Interviewer: A tryptophan, the only one at this site, sits in a strand of our target, a eukaryotic NFACT RNA-binding domain-containing protein.

The target sequence is: MVYIYKLSSAPHWRCYVGEDKYENEELLKVGWEEDIWFHVDTVSSCHCYLRLPSDVSWENIPATVLTEVGQLVKLNSITGNKLPHVNVIYSPFSNLRKEKGSDIGAVSFFDRKSVKKFLVEGRRRDLTNVTMKTRIEVPLETLQRETDQNNALRRQQAKEHAEEAARKEKLQKQDEIRLKHERSYASLMQSITPVSSVDEDDFM

The starting minibinder, 73 residues long, is: MSEDEVTEEDLEELARIAREEFEKLGPGAKHAFAEAENAFGKPVYGRFRRDGDDVALVHAEVETEENKRRYKN

Backbone model:
């Protein structure tokens, strides 16, 4: 099962957590490019993913969102929750690395420079109590279906953009051809003496 | 060549392995990880993304002491 939460600070952004290490391993197969992975820095922790809108950079996540997610991550770490404060790290899903023979669900990073860290102090029960009440459980298949649907949508949008660009280029070329013909016709009409056409008896 | 640099030969081998992993994982998997050894016997890691029939490299890196750390549930 995968846990899905609604964040008060970003109620429309998908926030999900694998139930256990087996689900965490499976989630590596279906994550989105916009997904940002969160974990307590130095101790075992849940693996929490925040799905950003495509127009939000992971480097510009609002501080209110970071605080709420950080509190959630700390709460869902057995060791981290006992500590008065922890550092929480986060990185794009694309930066996660999985080695053959590593523990189930365990990950590392390709690039340590693409990892950010922030301090989470105490327990913000005002935040976590609300967030925890929003939790629902879904099978992995629900997330898989969402990923498949999103990929299909992106392929269709890319196709439509390519077709629109081709149509605009074709119309532009057709309009250039039409304008060349109109200029040629106008030039020809200006070279004709109009007075002879007024009498019309010259058209024999 | 540096033993910590990913070569074209490494990338070709990683891509071959990634395609095999996608076959094992089935059509639902959009990401696969590949691991090989470079010419110096060091592990080389790759991450690949699949969209339909297109397989694209996301990251590739030779294992170093700096990048060995793992994060667990």
């Amino acid at each position: 099962m995968v846990y899905i939460y609604k964040l008060s600070s970003a109620p429309h952004w998908r926030c999900y957590v694998g139930e256990d290490k087996y689900e965490n391993e499976e989630l590596l197969k279906v994550g989105w490019e916009e997904d940002i992975w969160f974990h307590v820095d130095t101790v075992s922790s849940c693996h929490c993913y925040l799905r950003l809108p495509s127009d939000v950079s992971w480097e510009n996540i609002p501080a209110t969102v970071l605080t709420e997610v950080g509190q959630l991550v700390k709460l869902n770490s057995i060791t981290g929750n006992k500590l008065p404060h922890v550092n929480v790290i986060y990185s794009p899903f694309s930066n996660l690395r999985k080695e053959k023979g590593s523990d189930i669900g365990a990950v590392s990073f390709f690039d340590r420079k693409s990892v950010k860290k922030f301090l989470v102090e105490g327990r913000r029960r005002d935040l976590t109590n609300v967030t925890m009440k929003t939790r629902i459980e879904v099978p992995l298949e629900t997330l898989q279906r969402e990923t498949d649907q999103n990929n299909a949508l992106r392929r269709q949008q890319a196709k439509e953009h390519a077709e629109e660009a081709a149509r605009k280029e074709k119309l532009q070329k057709q309009d250039e051809i039409r304008l060349k013909h109109e200029r040629s016709y106008a030039s020809l009409m200006q070279s004709i003496t109009p007075v002879s056409s007024v009498d019309e008896d010259d058209f024999m | 060549m540096s033993e910590d640099e990913v070569t074209e030969e490494d990338l070709e081998e990683l891509a071959r392995i990634a395609r095999e992993e996608f076959e094992k994982l089935g059509p639902g998997a959009k990401h696969a990880f590949a691991e090989a050894e470079n010419a110096f016997g060091k592990p080389v890691y790759g991450r690949f993304r699949r969209d339909g029939d297109d397989v694209a490299l996301v990251h590739a890196e030779v294992e170093t002491e700096e990048n060995k750390r793992r994060y667990k549930n």

How does the binder meet that tryptophan?

Designer: The binder's tail lays Y71 against it, at target W37, while the binder's strands face the target's F93 to F110 stretch. All structures and binding effects here are computed, with nothing measured. Each variant is compared with the reference, the best design so far.

Interviewer: What about V to N at position 58 with Y to L at position 71?

Designer: Binder V58 rests on target S94. Y71 lies against the target's W37, H39, I89 and F109, hydrogen-bonds to R112 and pairs backbones with V107. The variant is predicted to bind far more weakly, with no reliable placement. Losing the ring may matter, but the two replacements cannot be separated here.

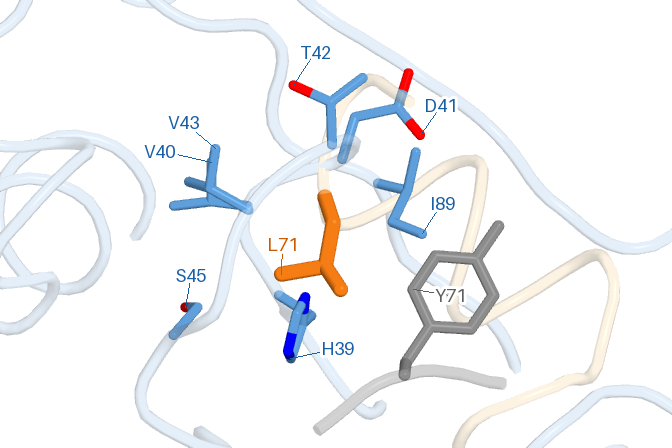
Y to L at position 71, overlaid on the reference pose near target H39, D41 and I89, with the old side chain gray, the new orange and target residues blue. In every panel, a dashed line is a polar contact in that particular model; the text counts only contacts that most of the models share.

Interviewer: And L to A at position 25 with H to N at position 59?

Designer: L25, in the binder's first helix, leans on target K29. H59, in its third strand, touches target F110 and hydrogen-bonds to the S94 backbone. The pair is expected to enhance affinity and becomes the reference. N59 keeps both contacts. A25 only grazes target K29, but binder A29 now reaches it, perhaps because the smaller side chain makes room.

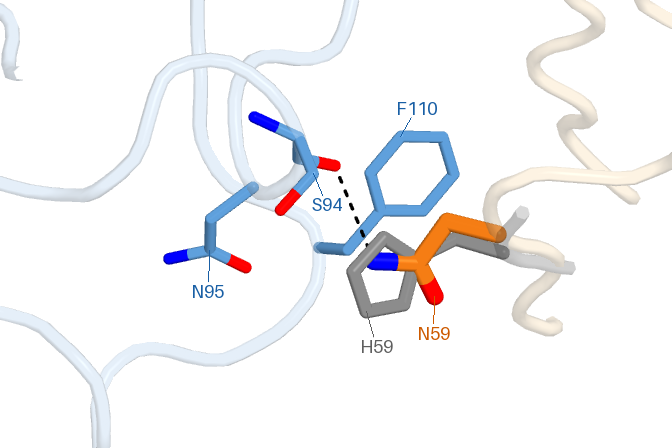
H to N at position 59, beside target S94, N95 and F110.

Interviewer: What does F to V at position 33 do?

Designer: F33, in the binder's first strand, sits against target L28, R97 and K98. Valine is expected to reduce affinity sharply, and no dependable complex emerges. It is probably too short to cover the leucine and the nonpolar stems of those basic residues.

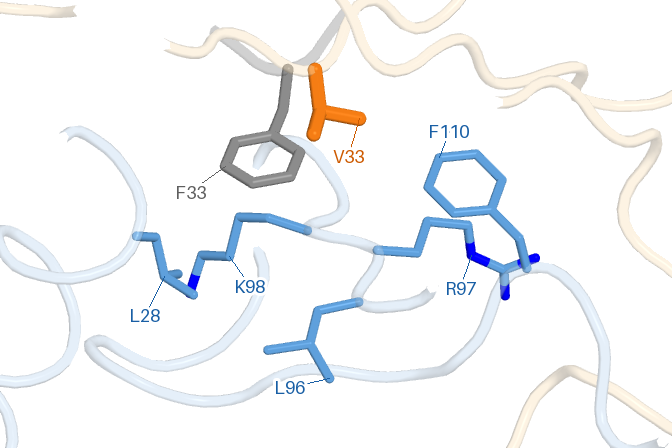
F to V at position 33, among target L28, R97, K98 and F110.

Interviewer: How about K to L at position 30 with R to M at position 70?

Designer: These loop residues form salt bridges, K30 with target D148 and R70 with target E99. K30 also touches target T147 and pairs backbones with K29. This variant is predicted to bind more weakly. L30 keeps those last two contacts and M70 moves to target A106, V107 and S108, but both bridges vanish. Nonpolar contact apparently fails to compensate.

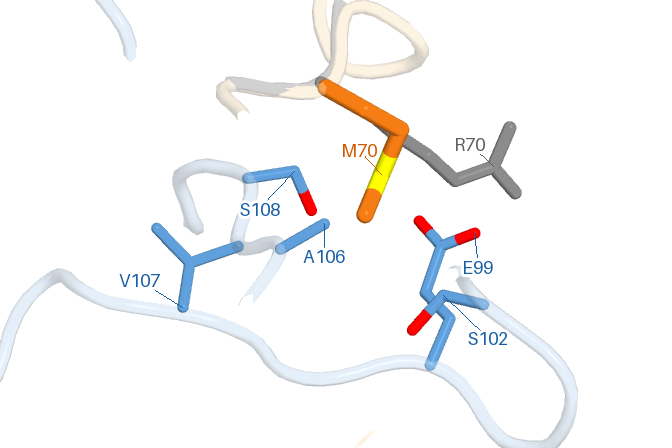
R to M at position 70, near target E99, S102 and V107.

Interviewer: And H to F at position 31?

Designer: H31, in the first strand, touches the target's K29, V30 and F93 and hydrogen-bonds to the backbones of K29 and G31. Phenylalanine is predicted to bind more tightly and is carried forward. It keeps the K29 and F93 contacts, and binder R47 gains a bond to the target's L28 backbone. A nonpolar ring likely suits this patch, even without the G31 bond.

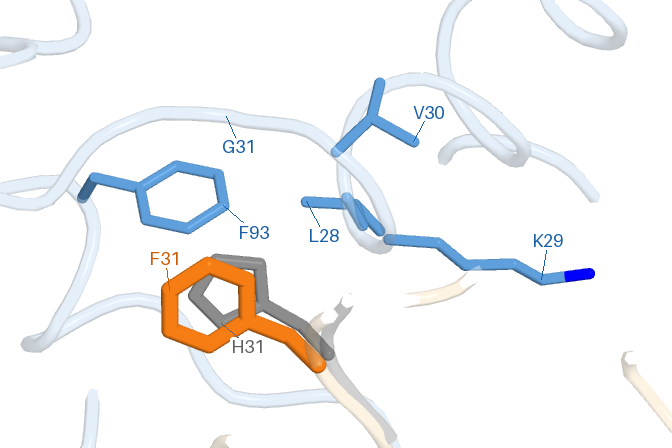
H to F at position 31, beside target K29, V30 and F93.

Interviewer: What happens with Y to E at position 45 and G to M at position 46?

Designer: In the second strand, Y45 lies on target R97 and E99, while G46 just brushes target F110. A large drop in affinity is expected, and the binder has no convincing position. Glutamate might be repelled by E99, or methionine might crowd the interface.

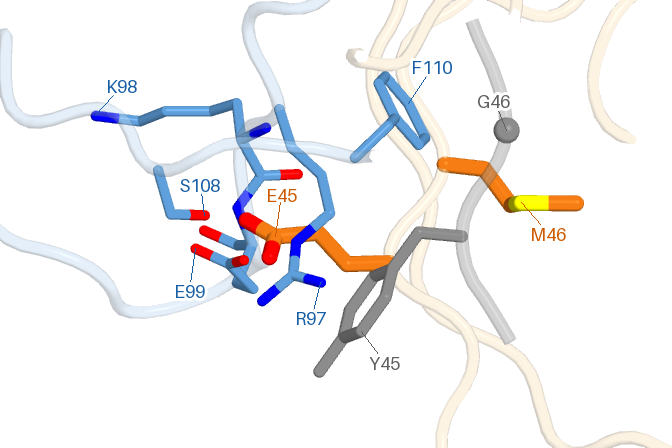
Y to E at position 45 and G to M at position 46, overlaid on the reference pose near target R97, E99 and F110.

Interviewer: What of N to H at position 59?

Designer: N59 bonds to the target's S94 backbone and touches F110. Restoring histidine is predicted to make binding much weaker. The F110 contact survives, but the S94 bond goes, as do binder K30's bridge to target D148 and binder F31's contacts with target K29. The larger side chain may shift the binder in this setting.

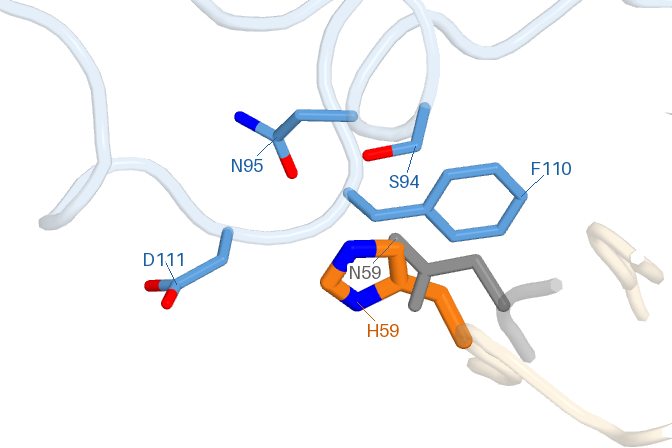
N to H at position 59, near target S94, N95 and F110.

Interviewer: And F to I at position 33 with N to D at position 67?

Designer: F33 covers target L28, R97 and K98, and N67, in the tail, hydrogen-bonds to R97. Together the replacements are expected to reduce affinity greatly, leaving no trustworthy pose. Isoleucine may lack the ring's reach, as valine seems to, though aspartate could contribute.

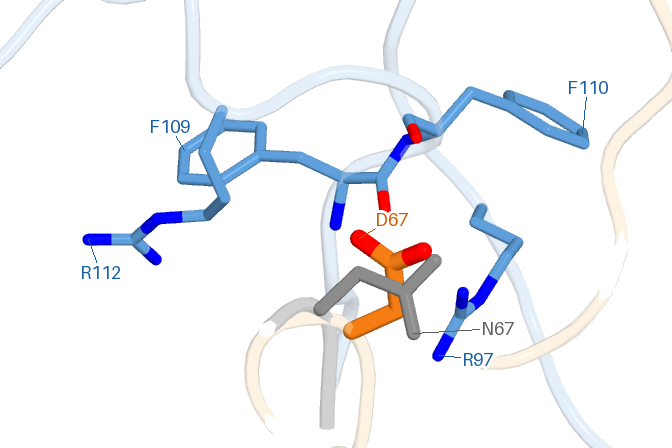
N to D at position 67, overlaid on the reference pose near target R97, F109 and R112.

Interviewer: How does Y to M at position 71 fare?

Designer: Y71 occupies the target pocket of W37, H39, I89 and F109, bonding to V107 and R112. Predicted affinity is about the same, so the reference stays. M71 moves to target S102, A106, V107 and S108, while binder K72 takes up contact with W37 and H39. That rearrangement may offset the missing ring.

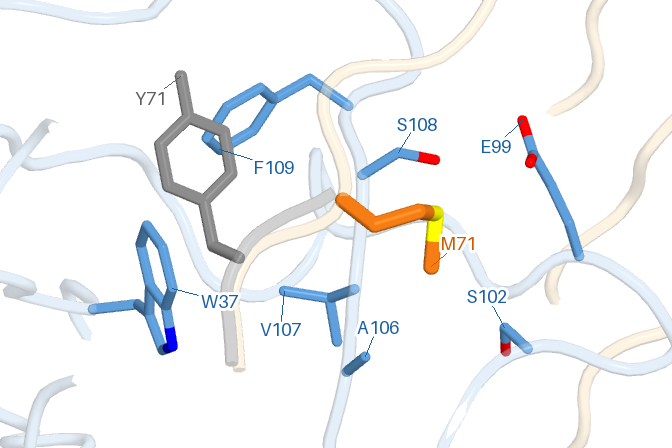
Y to M at position 71, near target W37, S102, V107 and S108.

Interviewer: Consider N to H at position 59 with E to T at position 61.

Designer: Both third-strand residues touch target F110, and N59 bonds to the S94 backbone. The combination is predicted to bind more tightly and becomes the reference. H59 and T61 both meet F110, as binder Y45 now does, though the S94 bond is lost. Since histidine alone fares badly in the predictions, threonine makes the difference in this pairing. A small neutral residue may fit beside F110 better, but the contacts do not settle it.

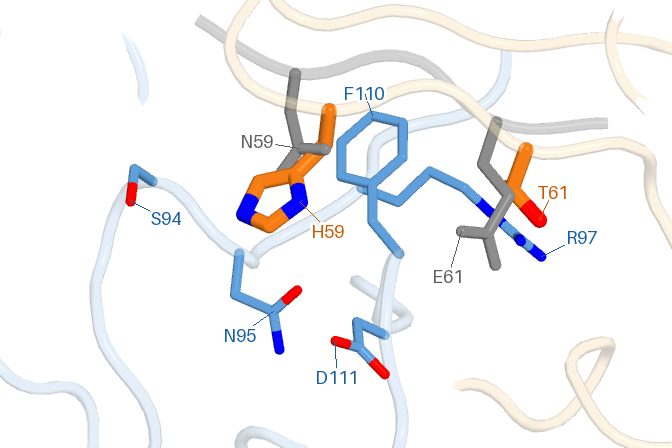
N to H at position 59 and E to T at position 61, around target S94, R97 and F110.

Interviewer: What about T to V at position 61 with R to Y at position 70?

Designer: T61 touches target F110, while R70 bridges to target E99 and rests on S102. Weaker binding is predicted. V61 still meets F110, and Y70 hydrogen-bonds to E99 and touches S102 and S108. As with methionine, losing the charge at 70 is a plausible cause, although neither variant isolates it.

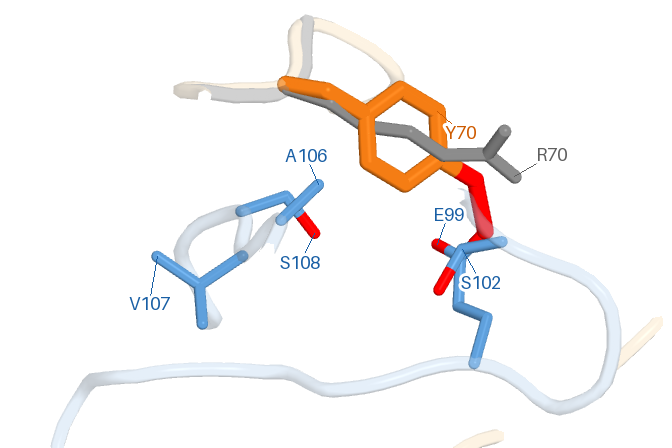
R to Y at position 70, beside target E99, S102 and S108.

Interviewer: And E to A at position 35 with H to N at position 59?

Designer: E35, in the first strand, hydrogen-bonds to the target's K100 backbone, and H59 touches target F110. These replacements are expected to reduce affinity. N59 regains the S94 bond, but A35 makes no lasting contact. The missing K100 bond may be the cost, or asparagine may pair less well with binder T61.

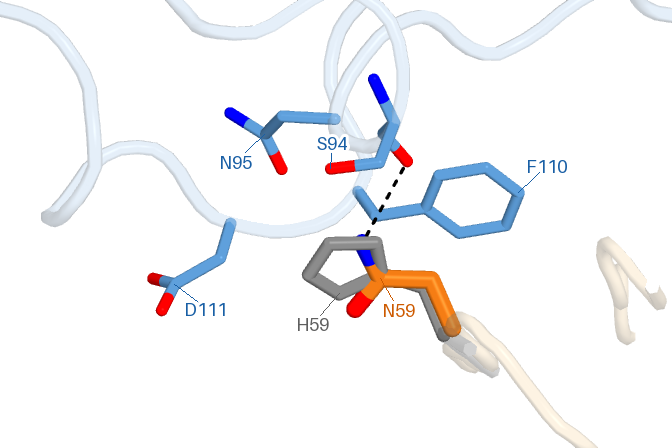
H to N at position 59, near target S94, F110 and D111.

Interviewer: What comes of E to Q at position 63 with N to S at position 67?

Designer: Binder E63 sits in a loop near the like-charged target E99, and N67 bonds to target R97 through both backbone and side chain. The variant is predicted to bind more weakly. Q63 removes the repulsion and hardly reaches E99, while S67 keeps only the backbone bond. The lost bond might matter, but the contacts give no firm explanation.

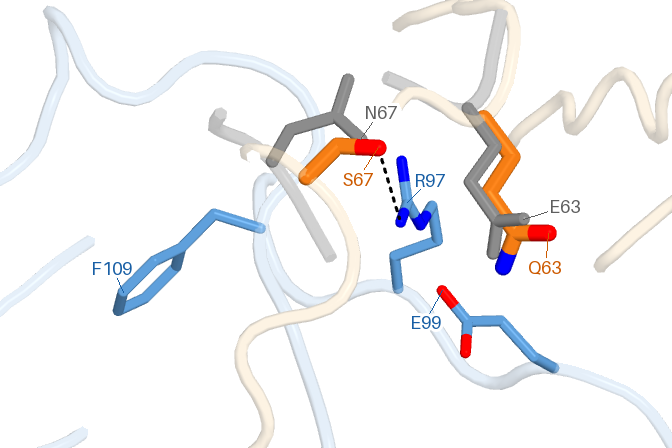
E to Q at position 63 and N to S at position 67, near target R97, E99 and F109.

Interviewer: And E to D at position 35 with E to L at position 63?

Designer: E35 bonds to the target's K100 backbone, and E63 lies near target E99. This pair is expected to enhance affinity and is carried forward. D35 keeps the bond and also nestles against K100, while L63 only skims R97 and E99. A closer fit or less repulsion could each help. Binder N67 loses its side-chain bond to R97 here too, so that bond looks dispensable.

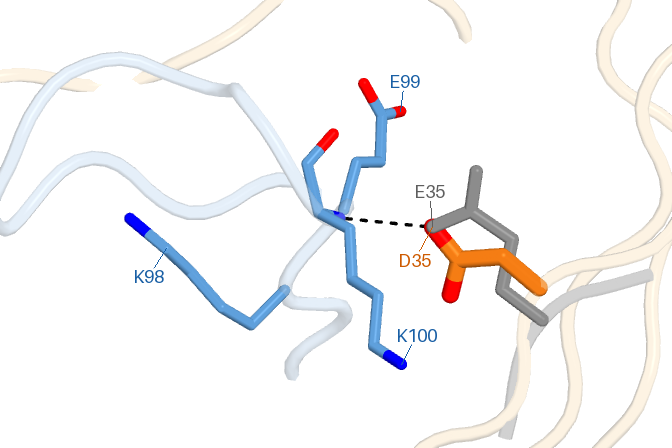
E to D at position 35, beside target K98, E99 and K100.

Interviewer: How about R to I at position 47 with Y to L at position 71?

Designer: R47, in the second strand, bonds to the backbones of target F93 and L96 and touches F93, S94 and F110. Y71 fills the target's W37 pocket. The variant is predicted to bind much more weakly, with no credible docking. Isoleucine cannot supply arginine's hydrogen bonds, but its effect is entangled with leucine's.

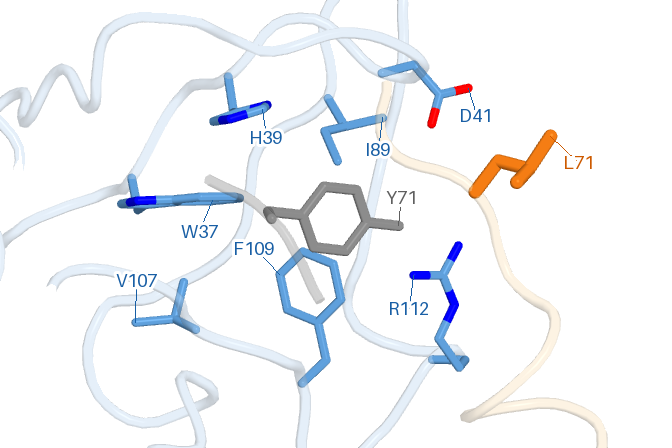
Y to L at position 71, overlaid on the reference pose near target W37, H39 and R112.

Interviewer: And Y to L at position 71 alone?

Designer: Y71 still contacts the target's W37, H39, I89, F109, V107 and R112. Leucine by itself is expected to reduce affinity steeply, again without a reliable pose. It could therefore account for both paired results, leaving the replacements at 47 and 58 unresolved. Branched leucine perhaps neither fills the pocket nor relocates as flexible methionine does.

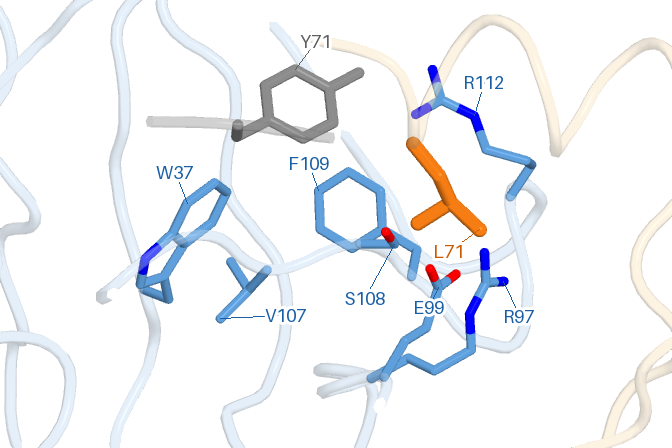
Y to L at position 71, overlaid on the reference pose near target W37, V107 and F109.

Interviewer: Which design comes out best overall?

Designer: The one with A25, F31, D35, T61 and L63, and the original H59 restored. Its interface is confidently modelled, and it is predicted to bind far more tightly than the start.

Its sequence is: MSEDEVTEEDLEELARIAREEFEKAGPGAKFAFADAENAFGKPVYGRFRRDGDDVALVHATVLTEENKRRYKN

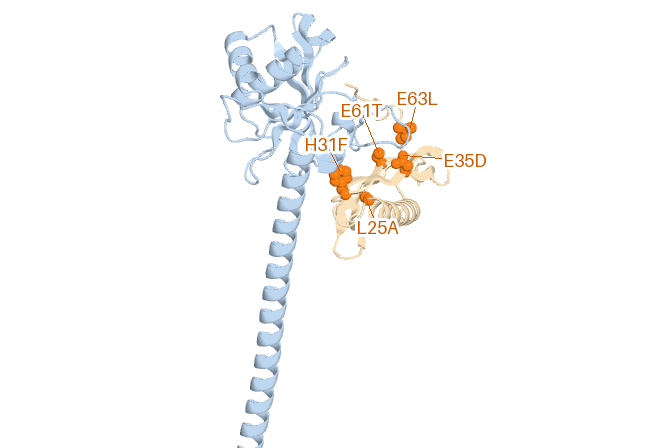
The final complex, with the target pale blue, the binder pale orange and side chains that differ from the start as orange spheres.

Interviewer: So what does this target want from a binder?

Designer: The predictions favor phenylalanine at binder position 31 against target K29 and F93, and at 33 against R97 and K98. Tyrosine at 71 suits the W37 pocket, though methionine is tolerated. Beside target F110, they favor H59 together with T61.

With less certainty, since these positions change only in pairs, they favor a small residue at 25, aspartate at 35 for the target's K100 backbone, and leucine at 63 and arginine at 70 near target E99. They also support keeping binder Y45, G46 and R47. They argue against valine and probably isoleucine at 33, leucine at 71, and giving up the positive charges at 30 and 70 together.